Student: What surface does this nanobody cover on its target, a PglD N-terminal domain-containing protein from Fusobacteriaceae?

The target sequence is MTEVILIGAGGHGKVVLDAVLSNPNTDIKIIGFLDDGDINEIHGIKKLGNIKDFVNFKDKKFHIALGNNKFREKIAKELGEENLISIIHKTAYISSISKVGNGTYIGAITVINPECEIGKGCIINTGTIVEHNSYIGDYSHLSYRILVGSESKISSGAMIDMGRIIERNSKIKG

The starting nanobody is QVQLVESGGGLVQVGGSLRLSCVVSGSISSIYILGWYRQAPGKRREMVADIDDNGKTDYAGSVKGRFTISRDNAKKTSYLQMNNVKPEDTGVYYCRLDDPNPYWGQGTQVTVSS

The two are predicted to dock like this:
Amino acid sequence: MTEVILIGAGGHGKVVLDAVLSNPNTDIKIIGFLDDGDINEIHGIKKLGNIKDFVNFKDKKFHIALGNNKFREKIAKELGEENLISIIHKTAYISSISKVGNGTYIGAITVINPECEIGKGCIINTGTIVEHNSYIGDYSHLSYRILVGSESKISSGAMIDMGRIIERNSKIKG
Amino acid sequence: QVQLVESGGGLVQVGGSLRLSCVVSGSISSIYILGWYRQAPGKRREMVADIDDNGKTDYAGSVKGRFTISRDNAKKTSYLQMNNVKPEDTGVYYCRLDDPNPYWGQGTQVTVSS
């Protein structure tokens, strides 16, 4: 069991927590969360402090469940990206010859086809399909039901709105 | 509870200068990103500049070298100094705060005239 502290307890934080709790085969245990809001407990998982209190949890692993790309990247860099853990929903398909960077969330009913490279700290959200030989830059957020056509490149920090269809061989800036 | 109020917009001649201010009221996180976005008619809202709680800045390529973002932490205020303005800088300028929840101001119009 890898012990993980969750950063962020908003809507996305609850989705990430649910992805872990609903997976009977997970090697991840969420031991608490950090958040600046008023919530002190979610499904038996307790608040350990505010977001800046991450400095008090040496040698811990983290997942950053914040939707804003720049804010997620800022905290990731302060934590050390090597201390981030990816969370992958049990219903996601990820080709064995694709790569996924540290701290990325891959949501329910997501498909990552062969020879893709998914960066660090990304959010690849519910129902999104990334076709073969595509590259998703670090700290990008692909919302719901995005179709990324084959051989496409999405630059770091991109925010792609729900339902977008990206044609094959596209180059998308954030 | 969090409110962002922009000021300083208006008419400015091509090549001129304008300074926008955004005052943040209410309780915010000690970790934040405070920025400026703009929207021209018929276009998507785009990032112009932002500054974080450590003073680290970032700029859109189209404004780098011409615009400067700064902040006054004691007053919870962000400033956007717009120099050498161009017609394409015309639009509604919005202040944005991420702490980490996003908040937007109501916007202030900047119009660049020849």

Tutor: A patch of helices and loops that mixes lysines, acidic residues and hydrophobic side chains. All structures and binding outcomes here are computed, and none has been measured. Numbering is sequential along each chain, with no antibody scheme.

Student: Each variant is compared with the best design so far, the baseline. Is Ser30Glu, in the binder's CDR1 loop, bad news for binding?

Tutor: Yes, it is predicted to bind worse. Neither it nor the starting design has a reliable placement on the target, so contacts cannot explain why.

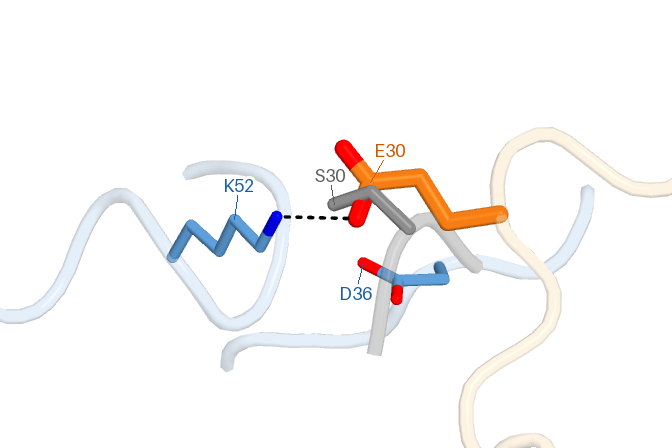
Ser30Glu near target Asp36 and Lys52, with the old binder laid onto the new pose, the old side chain gray, the new one orange and target residues blue. Throughout, dashed lines are the polar contacts of just the one model drawn; a bond that most other predictions lack is treated as absent in the text.

Student: Would you expect Tyr32Trp, also in CDR1, to help the binder engage?

Tutor: No, it is expected to hinder engagement. Tryptophan is bulkier and lacks tyrosine's hydroxyl, but the pose remains too uncertain to blame either difference.

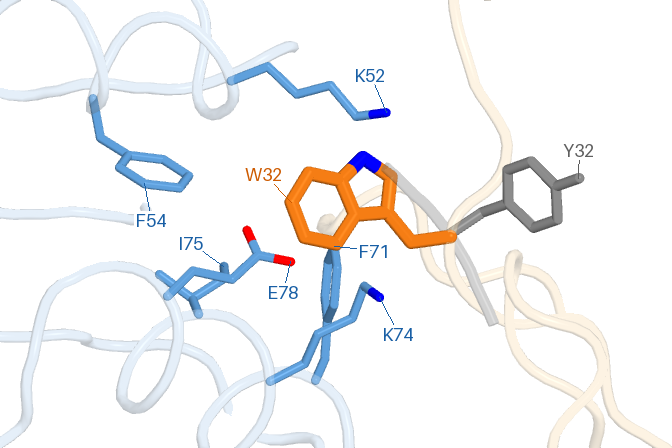
Tyr32Trp with target Lys52, Phe71, Lys74 and Glu78.

Student: Would you keep or drop Pro100Glu, in CDR3?

Tutor: Keep it; predicted binding improves greatly, and it becomes the baseline. The binder now has a credible pose, with Glu100 resting against target Leu66. It also lies near target Asp35, a like charge, so the contacts hardly explain so large a gain. Removing proline may let the loop take a more suitable shape, though the replacement could matter too.

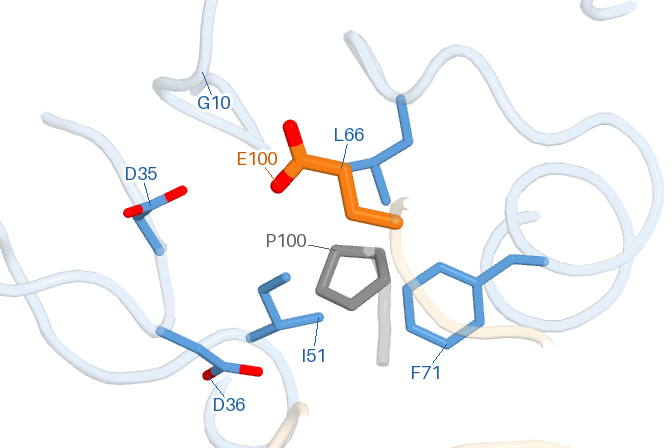
Pro100Glu with target Gly10, Asp35, Leu66 and Phe71.

Student: Claim: Ser30Ala binds better than this baseline. Agree or disagree?

Tutor: Disagree; it is modelled to bind worse. Binder Ser30 hydrogen-bonds to target Asp36 and to the backbone of target Lys52. Alanine still touches Lys52 but loses those bonds, which probably outweighs a new contact between binder Ile31 and target Lys74.

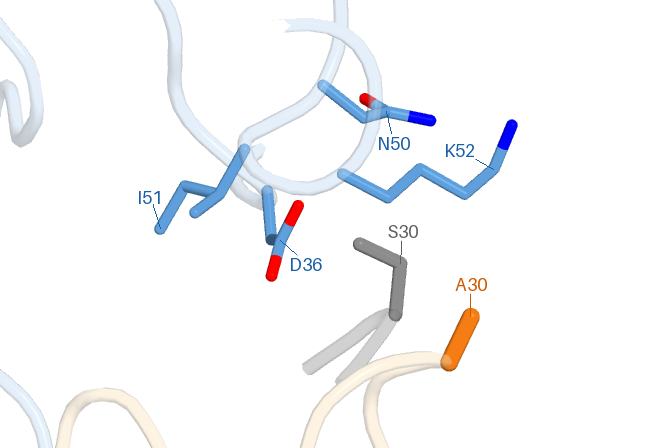
Ser30Ala with target Asp36, Asn50, Ile51 and Lys52.

Student: Is Asp98His, in CDR3, worse at binding than the baseline?

Tutor: Yes, it is predicted to be worse. Binder Asp98 hydrogen-bonds to target Asn68 and lies against both it and Lys70, whereas histidine only grazes Asn68 and Phe71. Binder Asp99 also loses its backbone bond to Asn68. A new salt bridge from binder Asp58 to target Lys70 apparently cannot compensate.

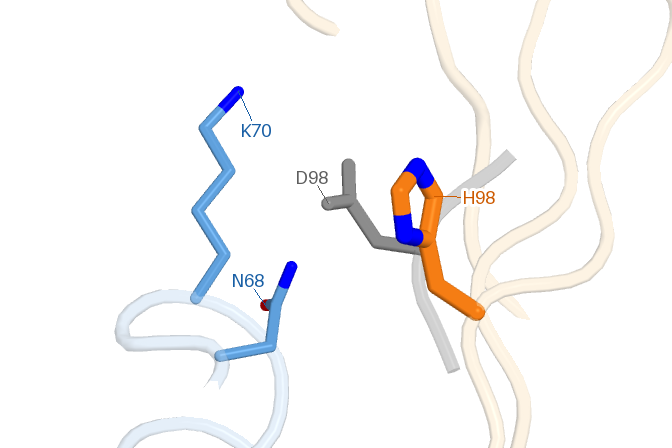
Asp98His with target Asn68 and Lys70.

Student: Following Ile31Val, in CDR1, how does the binder compare?

Tutor: Its computed binding is comparable, so Ile31 stays. Isoleucine contacts target Ile51, Lys52, Phe71 and Ile75. The smaller valine keeps Lys52 and Phe71 and trades the isoleucines for Lys74, suggesting that this exact hydrophobic fit is not critical.

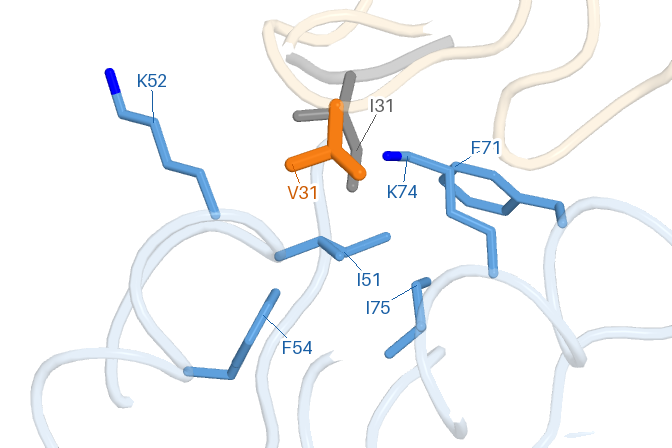
Ile31Val with target Ile51, Lys52, Phe71, Lys74 and Ile75.

Student: Is Ser29Arg, in the same loop, bad news?

Tutor: No, it is good news for predicted binding and joins the baseline. Serine hydrogen-bonds to target Asp36. Arginine lies along Asp36, bonds to its backbone and forms a salt bridge with target Asp38, so a long, positive side chain seems to suit this acidic loop. Its neighbors shift too, which may contribute: binder Tyr32 gains a hydrogen bond to Asp36 and contact with Asp36 and Lys52, while binder Ile31 loses its packing against target Lys52, Phe71 and Ile75.

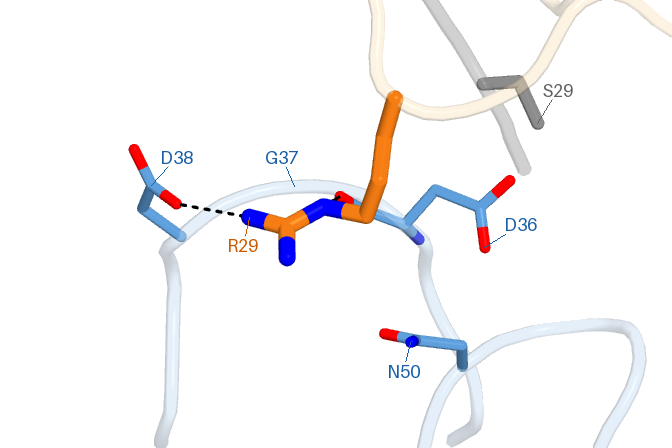
Ser29Arg near target Asp36, Gly37 and Asp38, with the old binder laid onto the new pose.

Student: Would you expect Asp99Pro, in CDR3, to help?

Tutor: No, it is expected to hinder binding severely. The backbone of binder Asp99 hydrogen-bonds to target Asn68, and with proline no dependable pose remains. Proline restricts the backbone and lacks an amide hydrogen, either of which could upset this part of the loop.

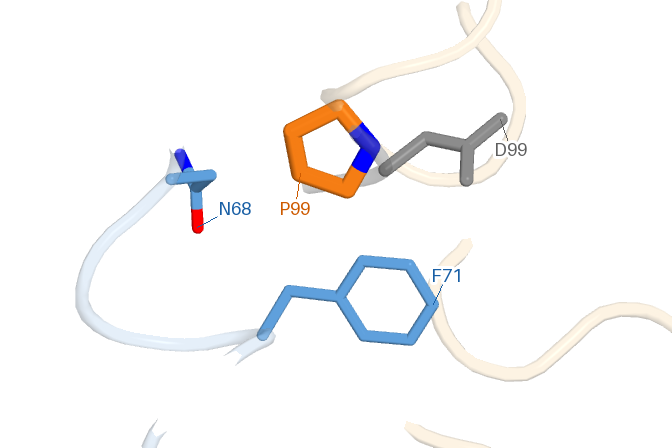
Asp99Pro with target Asn68 and Phe71.

Student: Would you keep or drop Ser30Asp?

Tutor: Keep it; modelled binding improves, making this the baseline. With Arg29 present, binder Ser30 only brushes target Asp36. Aspartate settles against target Lys52 and forms a salt bridge with it. That seems to outweigh both the nearby negative charge of Asp36 and a lost hydrogen bond from binder Tyr37 to target Lys70. Glutamate carries the same charge and fares worse, but it is longer and its comparison is with the starting design, so length or context could explain the difference.

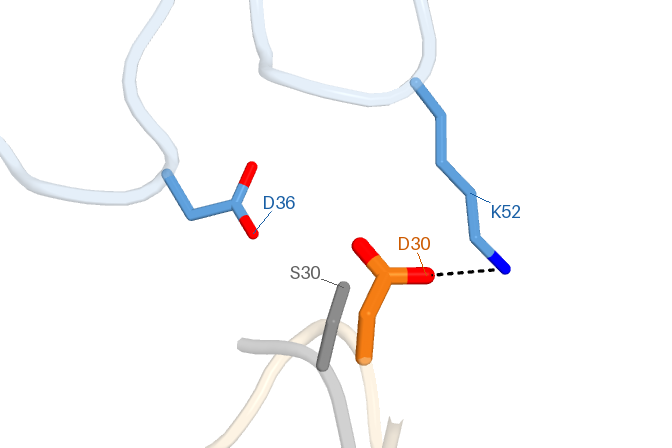
Ser30Asp with target Asp36 and Lys52.

Student: Claim: Asp98Gly is a better binder than the baseline. Agree or disagree?

Tutor: Disagree; the prediction is far worse. Binder Asp98 touches and hydrogen-bonds to target Asn68, while the glycine variant cannot be placed reliably. Glycine removes the side chain and may loosen the loop. Together with the histidine result, this suggests a specific fit for aspartate.

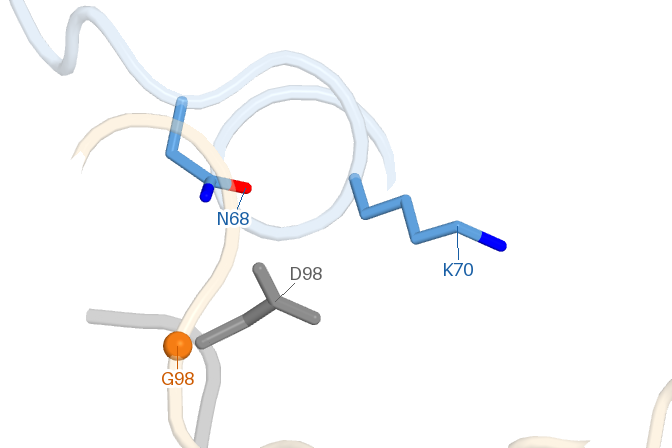
Asp98Gly near target Asn68 and Lys70, with the variant laid onto the earlier design's pose.

Student: Is Glu100Phe worse at binding than the baseline?

Tutor: Yes, it is computed to be much worse. Phenylalanine removes the like charge near target Asp35, yet the pose becomes uncertain. The contacts do not explain this, but simply being rid of proline at binder position 100 appears insufficient.

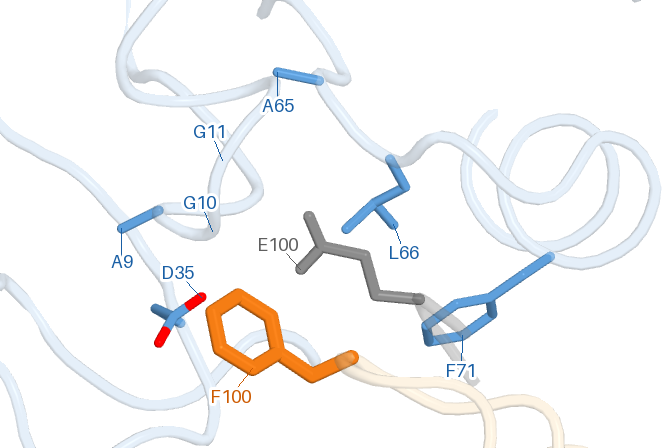
Glu100Phe with target Gly10, Asp35, Leu66 and Phe71.

Student: Following Asp50Glu, in CDR2, how does binding compare?

Tutor: It is predicted to fall far below the baseline. Binder Asp50 forms a salt bridge with target Lys70. Glutamate preserves the charge but yields no trustworthy pose, so its extra methylene may put the carboxylate out of position.

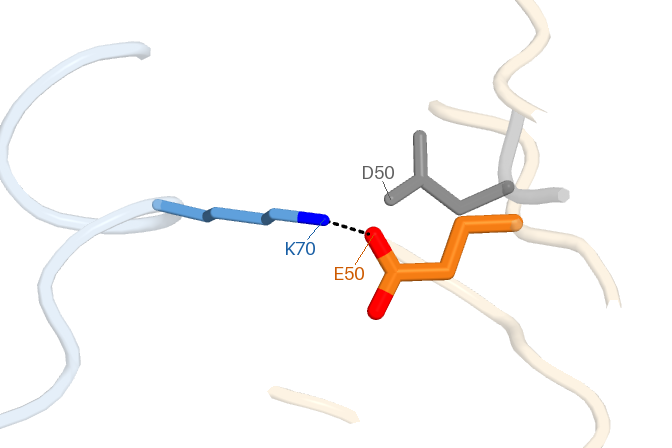
Asp50Glu with target Lys70.

Student: Is the CDR2 swap Asn54Asp bad news?

Tutor: Yes, very bad news for modelled binding. Binder Asn54 hydrogen-bonds to target Glu78. Aspartate gains a salt bridge with target Lys74 but brings negative charge beside Glu78, which already has binder Asp52 and Asp53 nearby. Repulsion is a plausible cause. CDR1 also suffers: binder Asp30 loses its packing and salt bridge with target Lys52, and binder Tyr32 no longer rests against target Asp36.

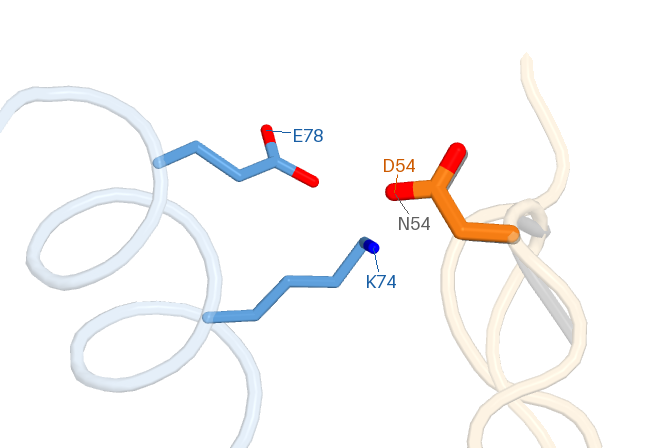
Asn54Asp with target Lys74 and Glu78.

Student: Would you expect Tyr32Pro to help the binder engage?

Tutor: No, it is expected to hinder engagement greatly. Binder Tyr32 spans target Asp36, Lys52, Phe71 and Lys74, with a hydrogen bond to Asp36. Proline retains only Phe71 and Lys74, and binder Asp30 loses its packing against Lys52. Proline is probably too short to bridge the site and may also distort CDR1.

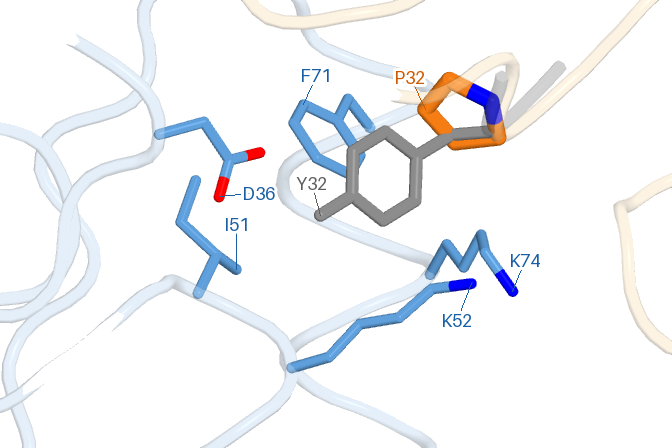
Tyr32Pro with target Asp36, Lys52, Phe71 and Lys74.

Student: Would you keep or drop Asp50Leu?

Tutor: Drop it; predicted binding suffers badly, and no convincing pose emerges. Leucine branches like aspartate but cannot form its salt bridge with target Lys70. Alongside the glutamate result, this suggests that both charge and length matter.

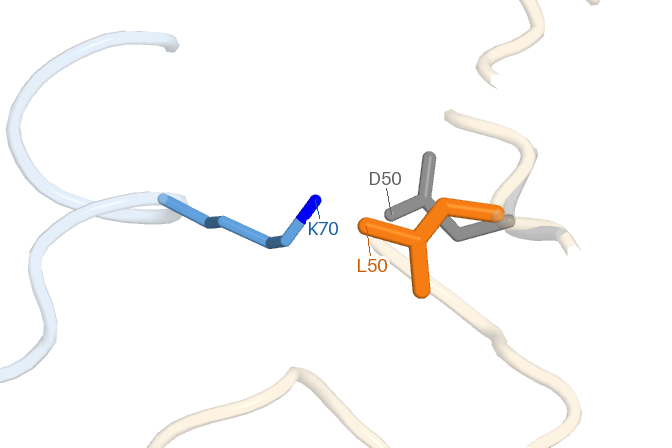
Asp50Leu near target Lys70, with the variant laid onto the earlier design's pose.

Student: Claim: Glu100Lys binds better than the baseline. Agree or disagree?

Tutor: Disagree; it is modelled to bind far worse. Binder Glu100 sits near target Asp35, so a positive charge looks attractive, yet the lysine variant has no reliable placement. The contacts leave this preference for glutamate unexplained.

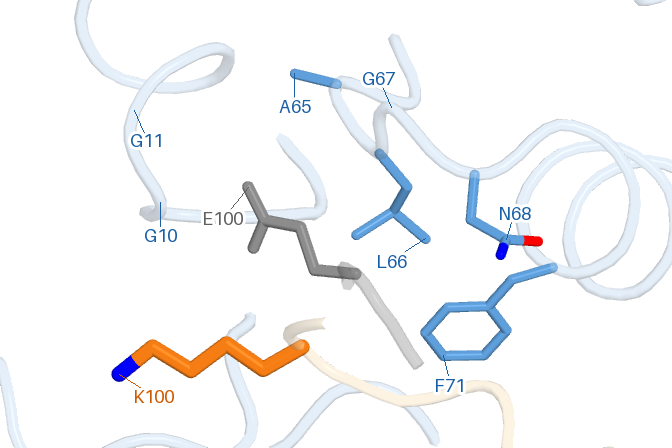
Glu100Lys near target Gly10, Leu66, Asn68 and Phe71, with the variant laid onto the earlier design's pose.

Student: Which design comes out best overall?

Tutor: Ser29Arg/Ser30Asp/Pro100Glu, which has a confidently modelled interface and is predicted to bind far better than the start.

Its sequence is QVQLVESGGGLVQVGGSLRLSCVVSGSIRDIYILGWYRQAPGKRREMVADIDDNGKTDYAGSVKGRFTISRDNAKKTSYLQMNNVKPEDTGVYYCRLDDENPYWGQGTQVTVSS

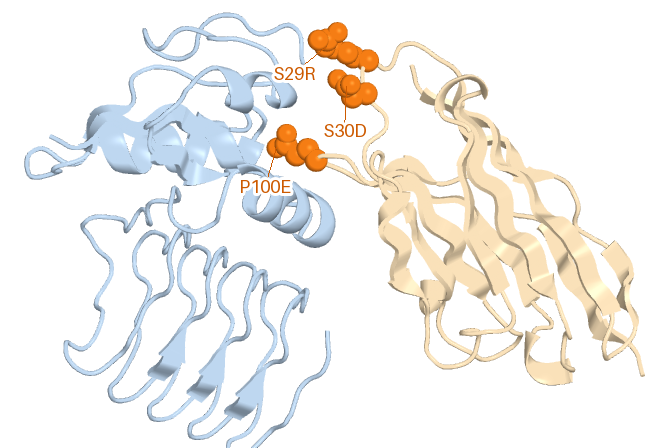
The whole final complex, with the target pale blue, the binder pale orange and the Ser29Arg/Ser30Asp/Pro100Glu side chains as orange spheres.

Student: So what does this target want from a binder?

Tutor: The predictions favor short acidic side chains facing its lysines. Binder Asp30 pairs with target Lys52, Asp50 with Lys70, Asp52 with Lys74, and Asp53 with both Lys52 and Lys74, although no swap tests Asp52 or Asp53. Beside target Glu78, they favor neutral asparagine at binder position 54.

In CDR1, they favor Tyr32 reaching from target Asp36 to Phe71 and Lys74, with the untested binder Ile33 lying against Lys70 and Lys74. Position 31 tolerates valine in the background where it is tried. Arginine is preferred to serine at 29, though its initial contacts are not among those of the final interface.

In CDR3, they favor Asp98 and the Asp99 backbone holding target Asn68, and glutamate at 100 over proline, phenylalanine or lysine.

They argue against proline at binder positions 32 and 99, histidine or glycine at 98, a longer or uncharged residue at 50, and added negative charge at 54. They also caution against judging a swap by one charge pair, since a new salt bridge can accompany a large predicted loss, and a nearby like charge a large predicted gain.